Shaping a nanobody against a Pseudomonas Hpt domain

The nanobody covers a mostly helical surface of an Hpt domain-containing protein from Pseudomonas, where hydrophobic side chains lie among polar and charged ones. All structures and effects on binding described here are computed, and none has been measured.

Target sequence: MLVSLMNEAREDGALLEQALASADAPLVMERLHRLVGSLAFVGGADLERHGEQLIAQVQVYGLVASTPQLHAFQRNLQVYITYLSRL

Starting nanobody: EVQLVESGGGTVQPGGSLRLSCEVSGTTLNILGTGWDRQAPGKQRELVATISTSGIIFYADSVKGRFAISRDKDKNTVYLEMNNLKPEDTAVYYCDVEGEDRGGLVGVISWGQGTQVTVSS

Residues are numbered sequentially along each chain, not by an antibody scheme. Each round mutates the incumbent, the best design so far, and a mutation is carried forward only if the variant replaces it.

1. What does glycine 55 to proline do in CDR2? The variant is inferior by the score. Glycine only grazes target Asp46, and proline finds no lasting contact. Binder Val106 gains packing on target Gln78, but binder Leu47, Ser54 and Ile56 lose contact with target Arg86, Asn76 and His50, respectively. Proline's rigid backbone may distort the loop.

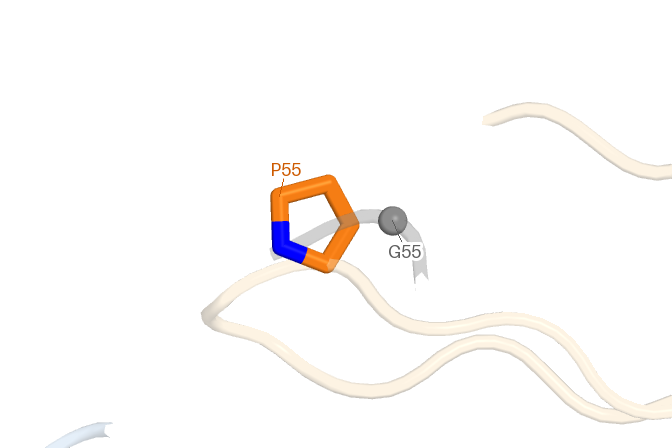
Glycine 55 to proline, with the old residue gray and the new orange; target residues, blue in close-ups, are too distant to appear here. Each close-up shows one of several predicted models, with close polar atoms joined by dashes; the text follows the consensus of the predictions, so the two can differ.

2. How does phenylalanine 58 to arginine fare in CDR2? By the model, binding becomes far less likely. The ring lies against target Leu47, Val79, Tyr80 and Tyr83, whereas the arginine variant cannot be placed reliably. A charge is probably costly in this hydrophobic patch.

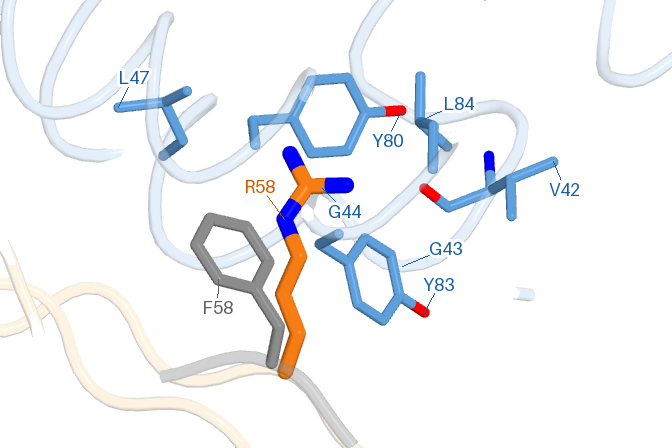
Phenylalanine 58 to arginine, overlaid on the incumbent's pose near target Leu47, Tyr80 and Tyr83.

3. What if serine 52 to tyrosine in CDR2 accompanies aspartate 96 to glutamine in CDR3? The pair is far inferior by the score. Serine hydrogen-bonds to target Asn76 and touches Val79, while aspartate forms a salt bridge with target Arg86. The variant has no dependable pose, which could reflect crowding, the lost charge or both.

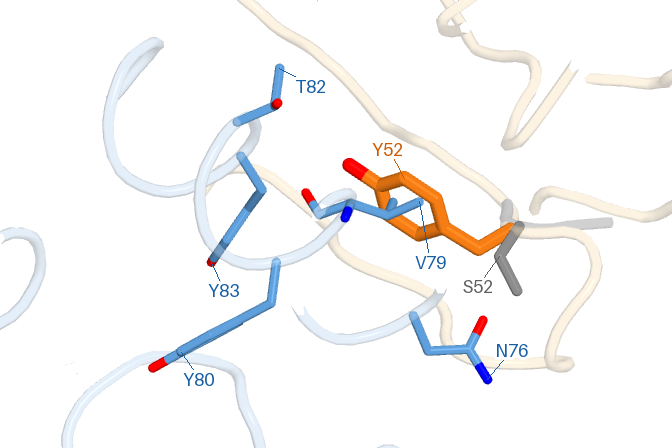
Serine 52 to tyrosine, overlaid on the incumbent's pose near target Asn76 and Val79.

4. What follows from isoleucine 57 to threonine in CDR2? This design is more likely to bind, by the model, and becomes the incumbent. The backbone hydrogen bond to target Asp46 stays, and threonine adds a side-chain bond to the same residue. Its hydroxyl suits a carboxylate, which plausibly explains the gain.

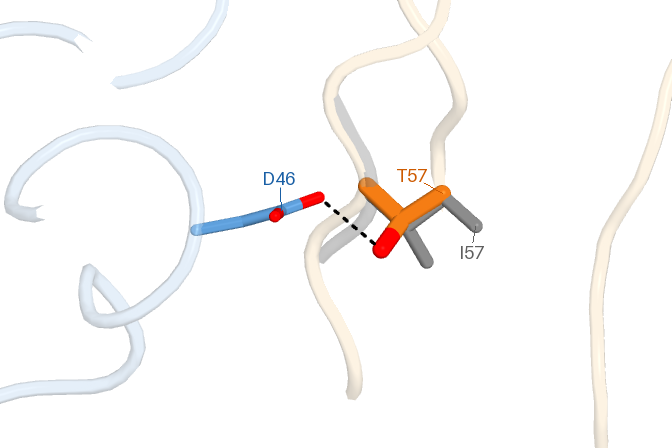
Isoleucine 57 to threonine, beside target Asp46.

5. How does leucine 32 to tyrosine play out in CDR1? By the score, it is inferior. Leucine rests against target Arg75, and tyrosine reaches Gln78 as well. However, binder Ile56 and Thr57 lose their hold on target Asp46, suggesting that the ring is accommodated at CDR2's expense.

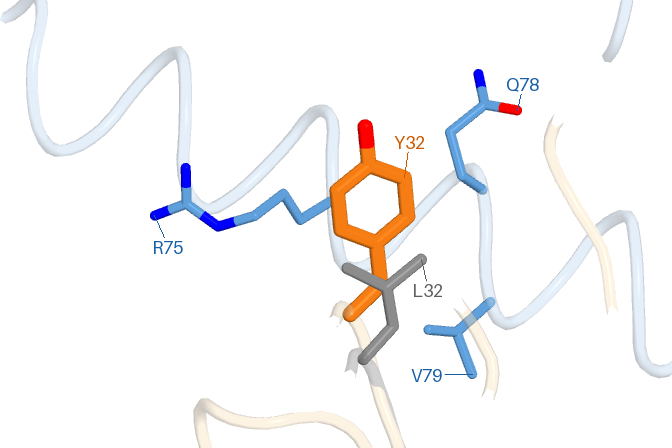
Leucine 32 to tyrosine, with target Arg75, Gln78 and Val79.

6. What comes of isoleucine 56 to serine in CDR2? The model makes binding much less likely. Isoleucine nestles among target Asp46, Leu47, His50 and Asn76, and with serine the placement becomes uncertain. A small polar side chain probably cannot fill that space.

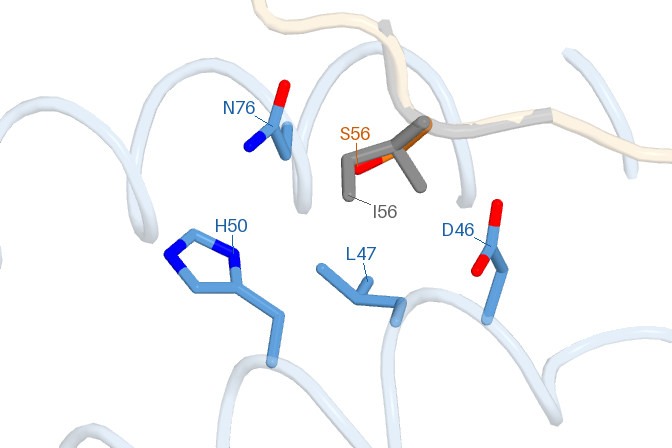
Isoleucine 56 to serine, overlaid on the incumbent's pose near target Asp46, Leu47, His50 and Asn76.

7. What about leucine 32 to phenylalanine with phenylalanine 58 to leucine? Together they are greatly inferior by the score. The original residues meet target Arg75 and the hydrophobic patch, respectively, and no convincing complex emerges without them. This round cannot separate their effects.

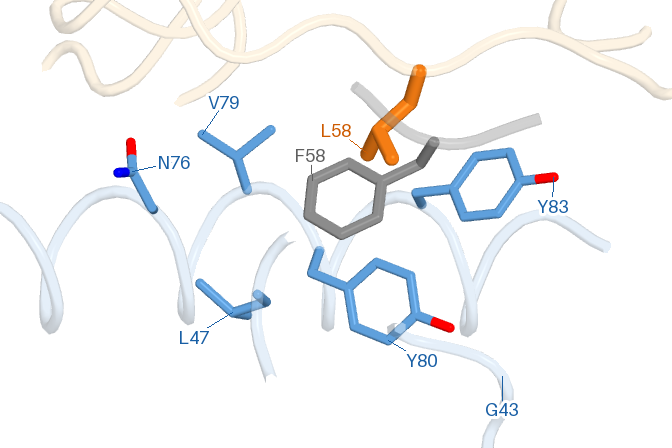
Phenylalanine 58 to leucine, among target Leu47, Val79, Tyr80 and Tyr83.

8. How do tyrosine 59 to methionine in CDR2 and valine 108 to glutamate in CDR3 combine? The variant is less likely to bind, by the model. Methionine preserves the backbone hydrogen bond to target Tyr83. Glutamate gives up valine's packing on target Arg86 and, despite its complementary charge, makes no steady contact. Binder Glu98 also leaves target Val79. Lost packing may be responsible, though neither mutation is tested alone.

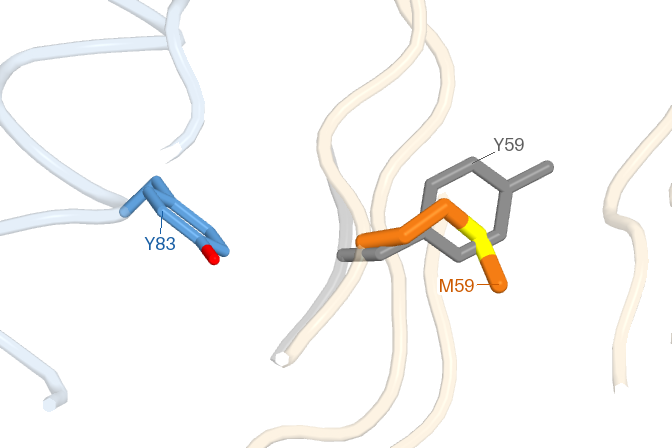
Tyrosine 59 to methionine, beside target Tyr83.

9. What happens with leucine 32 to glycine? The result is far inferior by the score. Glycine has no side chain to lay against target Arg75, and the nanobody lacks a reliable position. Leucine's packing appears to help seat it.

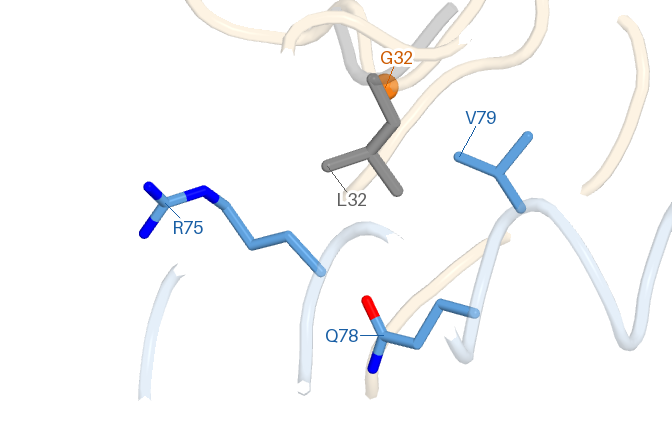
Leucine 32 to glycine, overlaid on the incumbent's pose near target Arg75, Gln78 and Val79.

10. What does leucine 32 to phenylalanine do alone? It leaves the design far less likely to bind, by the model. The ring keeps target Arg75 and adds Gln78, but the nanobody shifts. Binder Thr57 loses its hydrogen bonds to target Asp46, and binder Phe58 parts from target Leu47. As with tyrosine, extra bulk here seems to unsettle CDR2.

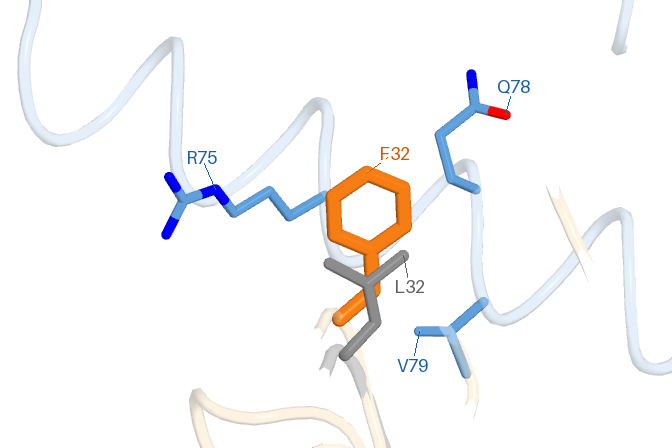
Leucine 32 to phenylalanine, with target Arg75, Gln78 and Val79.

11. How does tyrosine 59 to tryptophan fare? It is superior by the score and joins Thr57 in the incumbent. Both residues make the same backbone hydrogen bond to target Tyr83, so the contacts do not explain the gain.

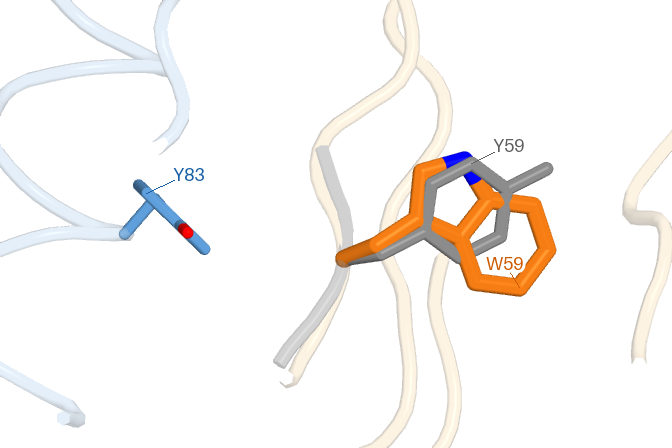
Tyrosine 59 to tryptophan, beside target Tyr83.

12. Where does serine 52 to leucine lead? Binding is much less likely, by the model. Serine bonds to target Asn76 and lies against Val79, while the leucine variant has no trustworthy pose. Like the earlier tyrosine, leucine may be too large, and its side chain cannot hydrogen-bond.

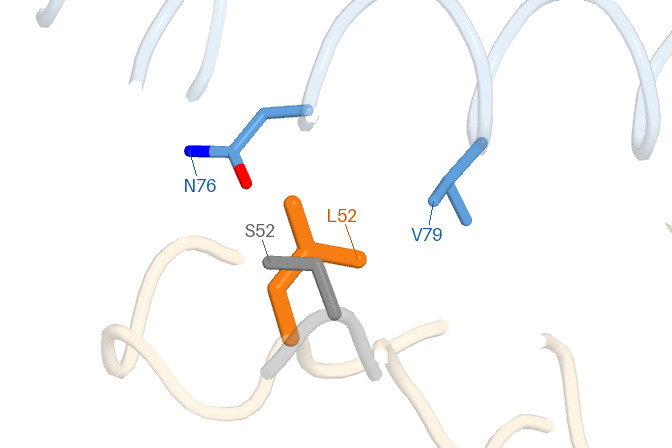
Serine 52 to leucine, near target Asn76 and Val79.

13. What if leucine 32 to glycine is paired with phenylalanine 58 to histidine? By the score, this is far inferior. Packing on target Arg75 and the hydrophobic patch gives way to an uncertain arrangement. Glycine alone is already damaging in round 9, so the share of the more polar histidine ring is unknown.

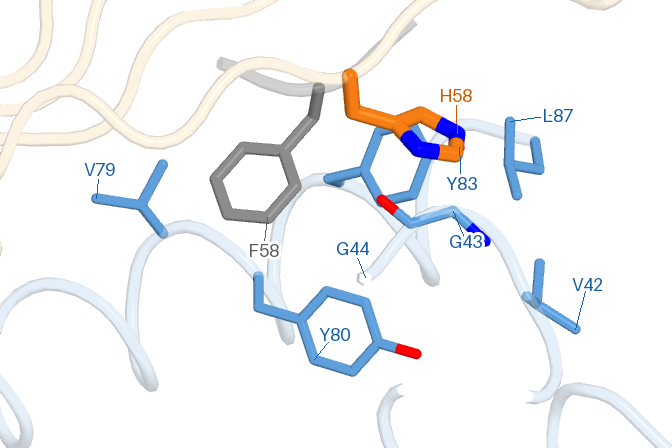
Phenylalanine 58 to histidine, overlaid on the incumbent's pose near target Val79, Tyr80 and Tyr83.

14. How does leucine 32 to phenylalanine behave now that the binder carries Trp59? It is again far less likely to bind, by the model. The ring trades target Arg75 for Gln78, and binder Glu98 gains a salt bridge to target Arg86. Meanwhile, binder Ile56 comes off target Asp46 and Leu47, and binder Thr57 loses its backbone bond to that aspartate. Once more, CDR2 appears to pay for the ring.

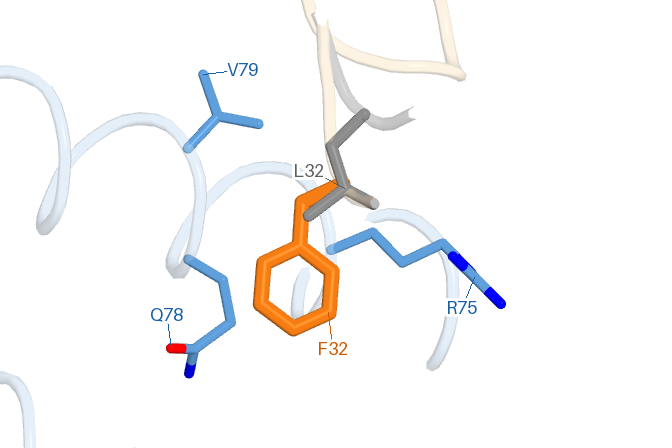
Leucine 32 to phenylalanine, near target Arg75, Gln78 and Val79.

15. What results from glycine 33 to alanine in CDR1 with glycine 55 to aspartate in CDR2? The pair is superior by the score, and both enter the incumbent. Alanine packs against target Val79, where glycine has no steady contact, while aspartate, like its predecessor, only brushes target Asp46. Binder Ser52 loses target Val79, and binder Ser54 its hydrogen bond to target Asn76. The new methyl contact may help, but neither mutation can be credited separately.

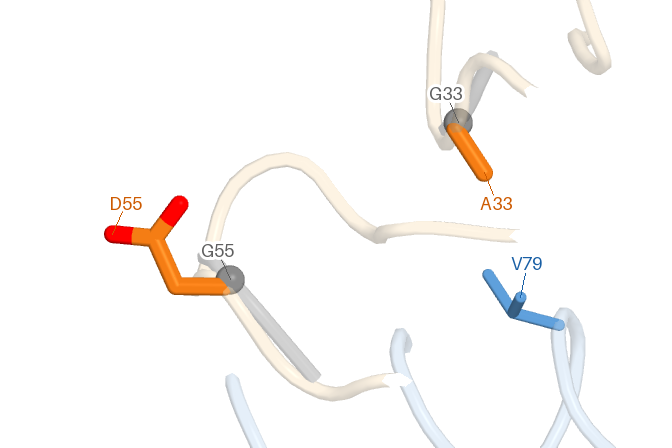
Glycine 33 to alanine and glycine 55 to aspartate, with target Val79.

16. What is the effect of phenylalanine 58 to asparagine? By the model, the design is much less likely to bind. The ring's fit against target Leu47, Val79, Tyr80 and Tyr83 gives way to no clear pose. A short polar amide probably covers this patch poorly.

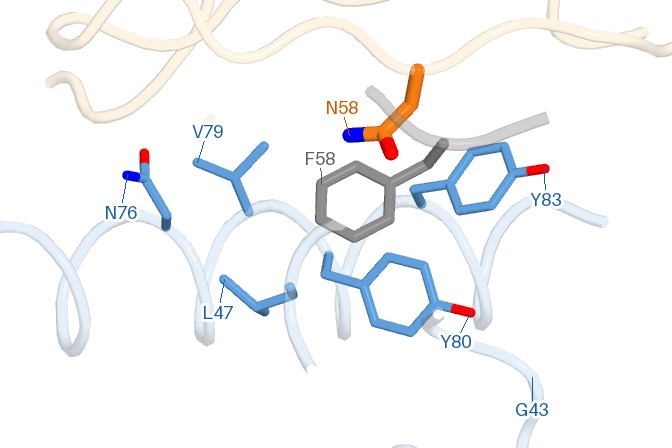
Phenylalanine 58 to asparagine, among target Leu47, Val79, Tyr80 and Tyr83.

17. How does isoleucine 56 to glutamate turn out? It is far inferior by the score. Isoleucine fits against target Asp46, Leu47, His50 and Asn76, but the variant cannot be positioned with confidence. As with serine, hydrophobic packing is probably lost, and target Asp46 may also repel the new charge.

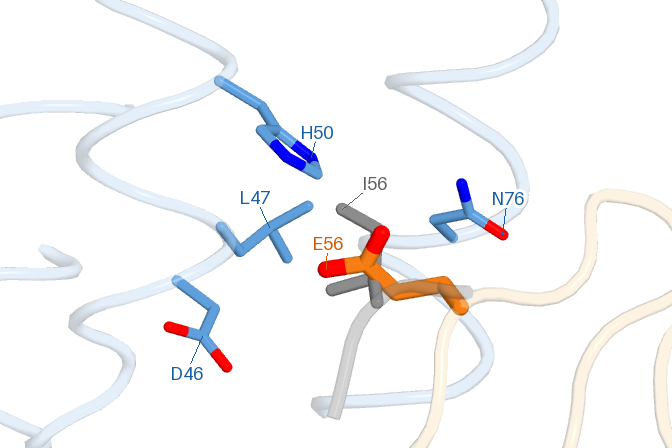
Isoleucine 56 to glutamate, among target Asp46, Leu47, His50 and Asn76.

The best design overall comes from round 15 and carries Ala33, Asp55, Thr57 and Trp59. By the model, it is far more likely to bind than the start, and its interface is predicted with confidence.

Final nanobody: EVQLVESGGGTVQPGGSLRLSCEVSGTTLNILATGWDRQAPGKQRELVATISTSDITFWADSVKGRFAISRDKDKNTVYLEMNNLKPEDTAVYYCDVEGEDRGGLVGVISWGQGTQVTVSS

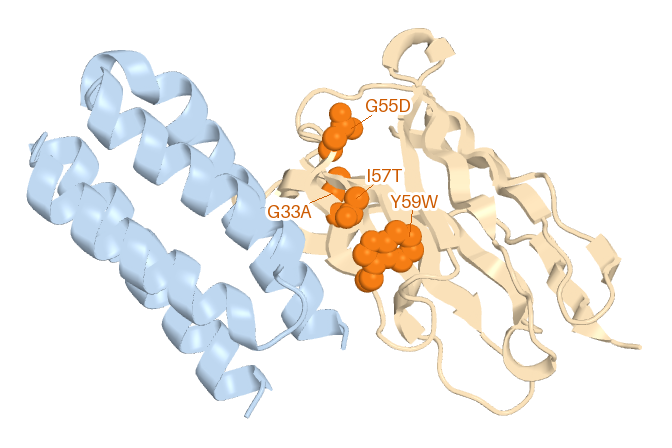
The whole final complex, with the target pale blue, the binder pale orange and the side chains that differ from the start as orange spheres.

For this target, the predictions favor a hydrophobic core in CDR2. Binder Phe58 lays an aromatic ring on target Leu47, Val79, Tyr80 and Tyr83, and binder Ile56 supplies branched nonpolar bulk beside target Leu47 and His50. Small hydroxyl side chains suit the neighboring sites, with binder Ser52 bonding to target Asn76 and binder Thr57 to target Asp46. Tryptophan is preferred at binder position 59, although its contact runs through the backbone.

Outside CDR2, the predictions favor a medium-sized aliphatic residue, binder Leu32, against target Arg75. Binder Ala33 on target Val79 is supported only in combination with binder Asp55. Target Arg86 is held by salt bridges from binder Asp37 and Asp96 and by packing from binder Leu47 and Val108, while binder Glu98 bonds to target Thr82, though none of these is tested alone. In the binder, the predictions argue against polar or charged replacements at 56 and 58, bulk at 52, proline at 55, and either glycine or an aromatic ring at 32.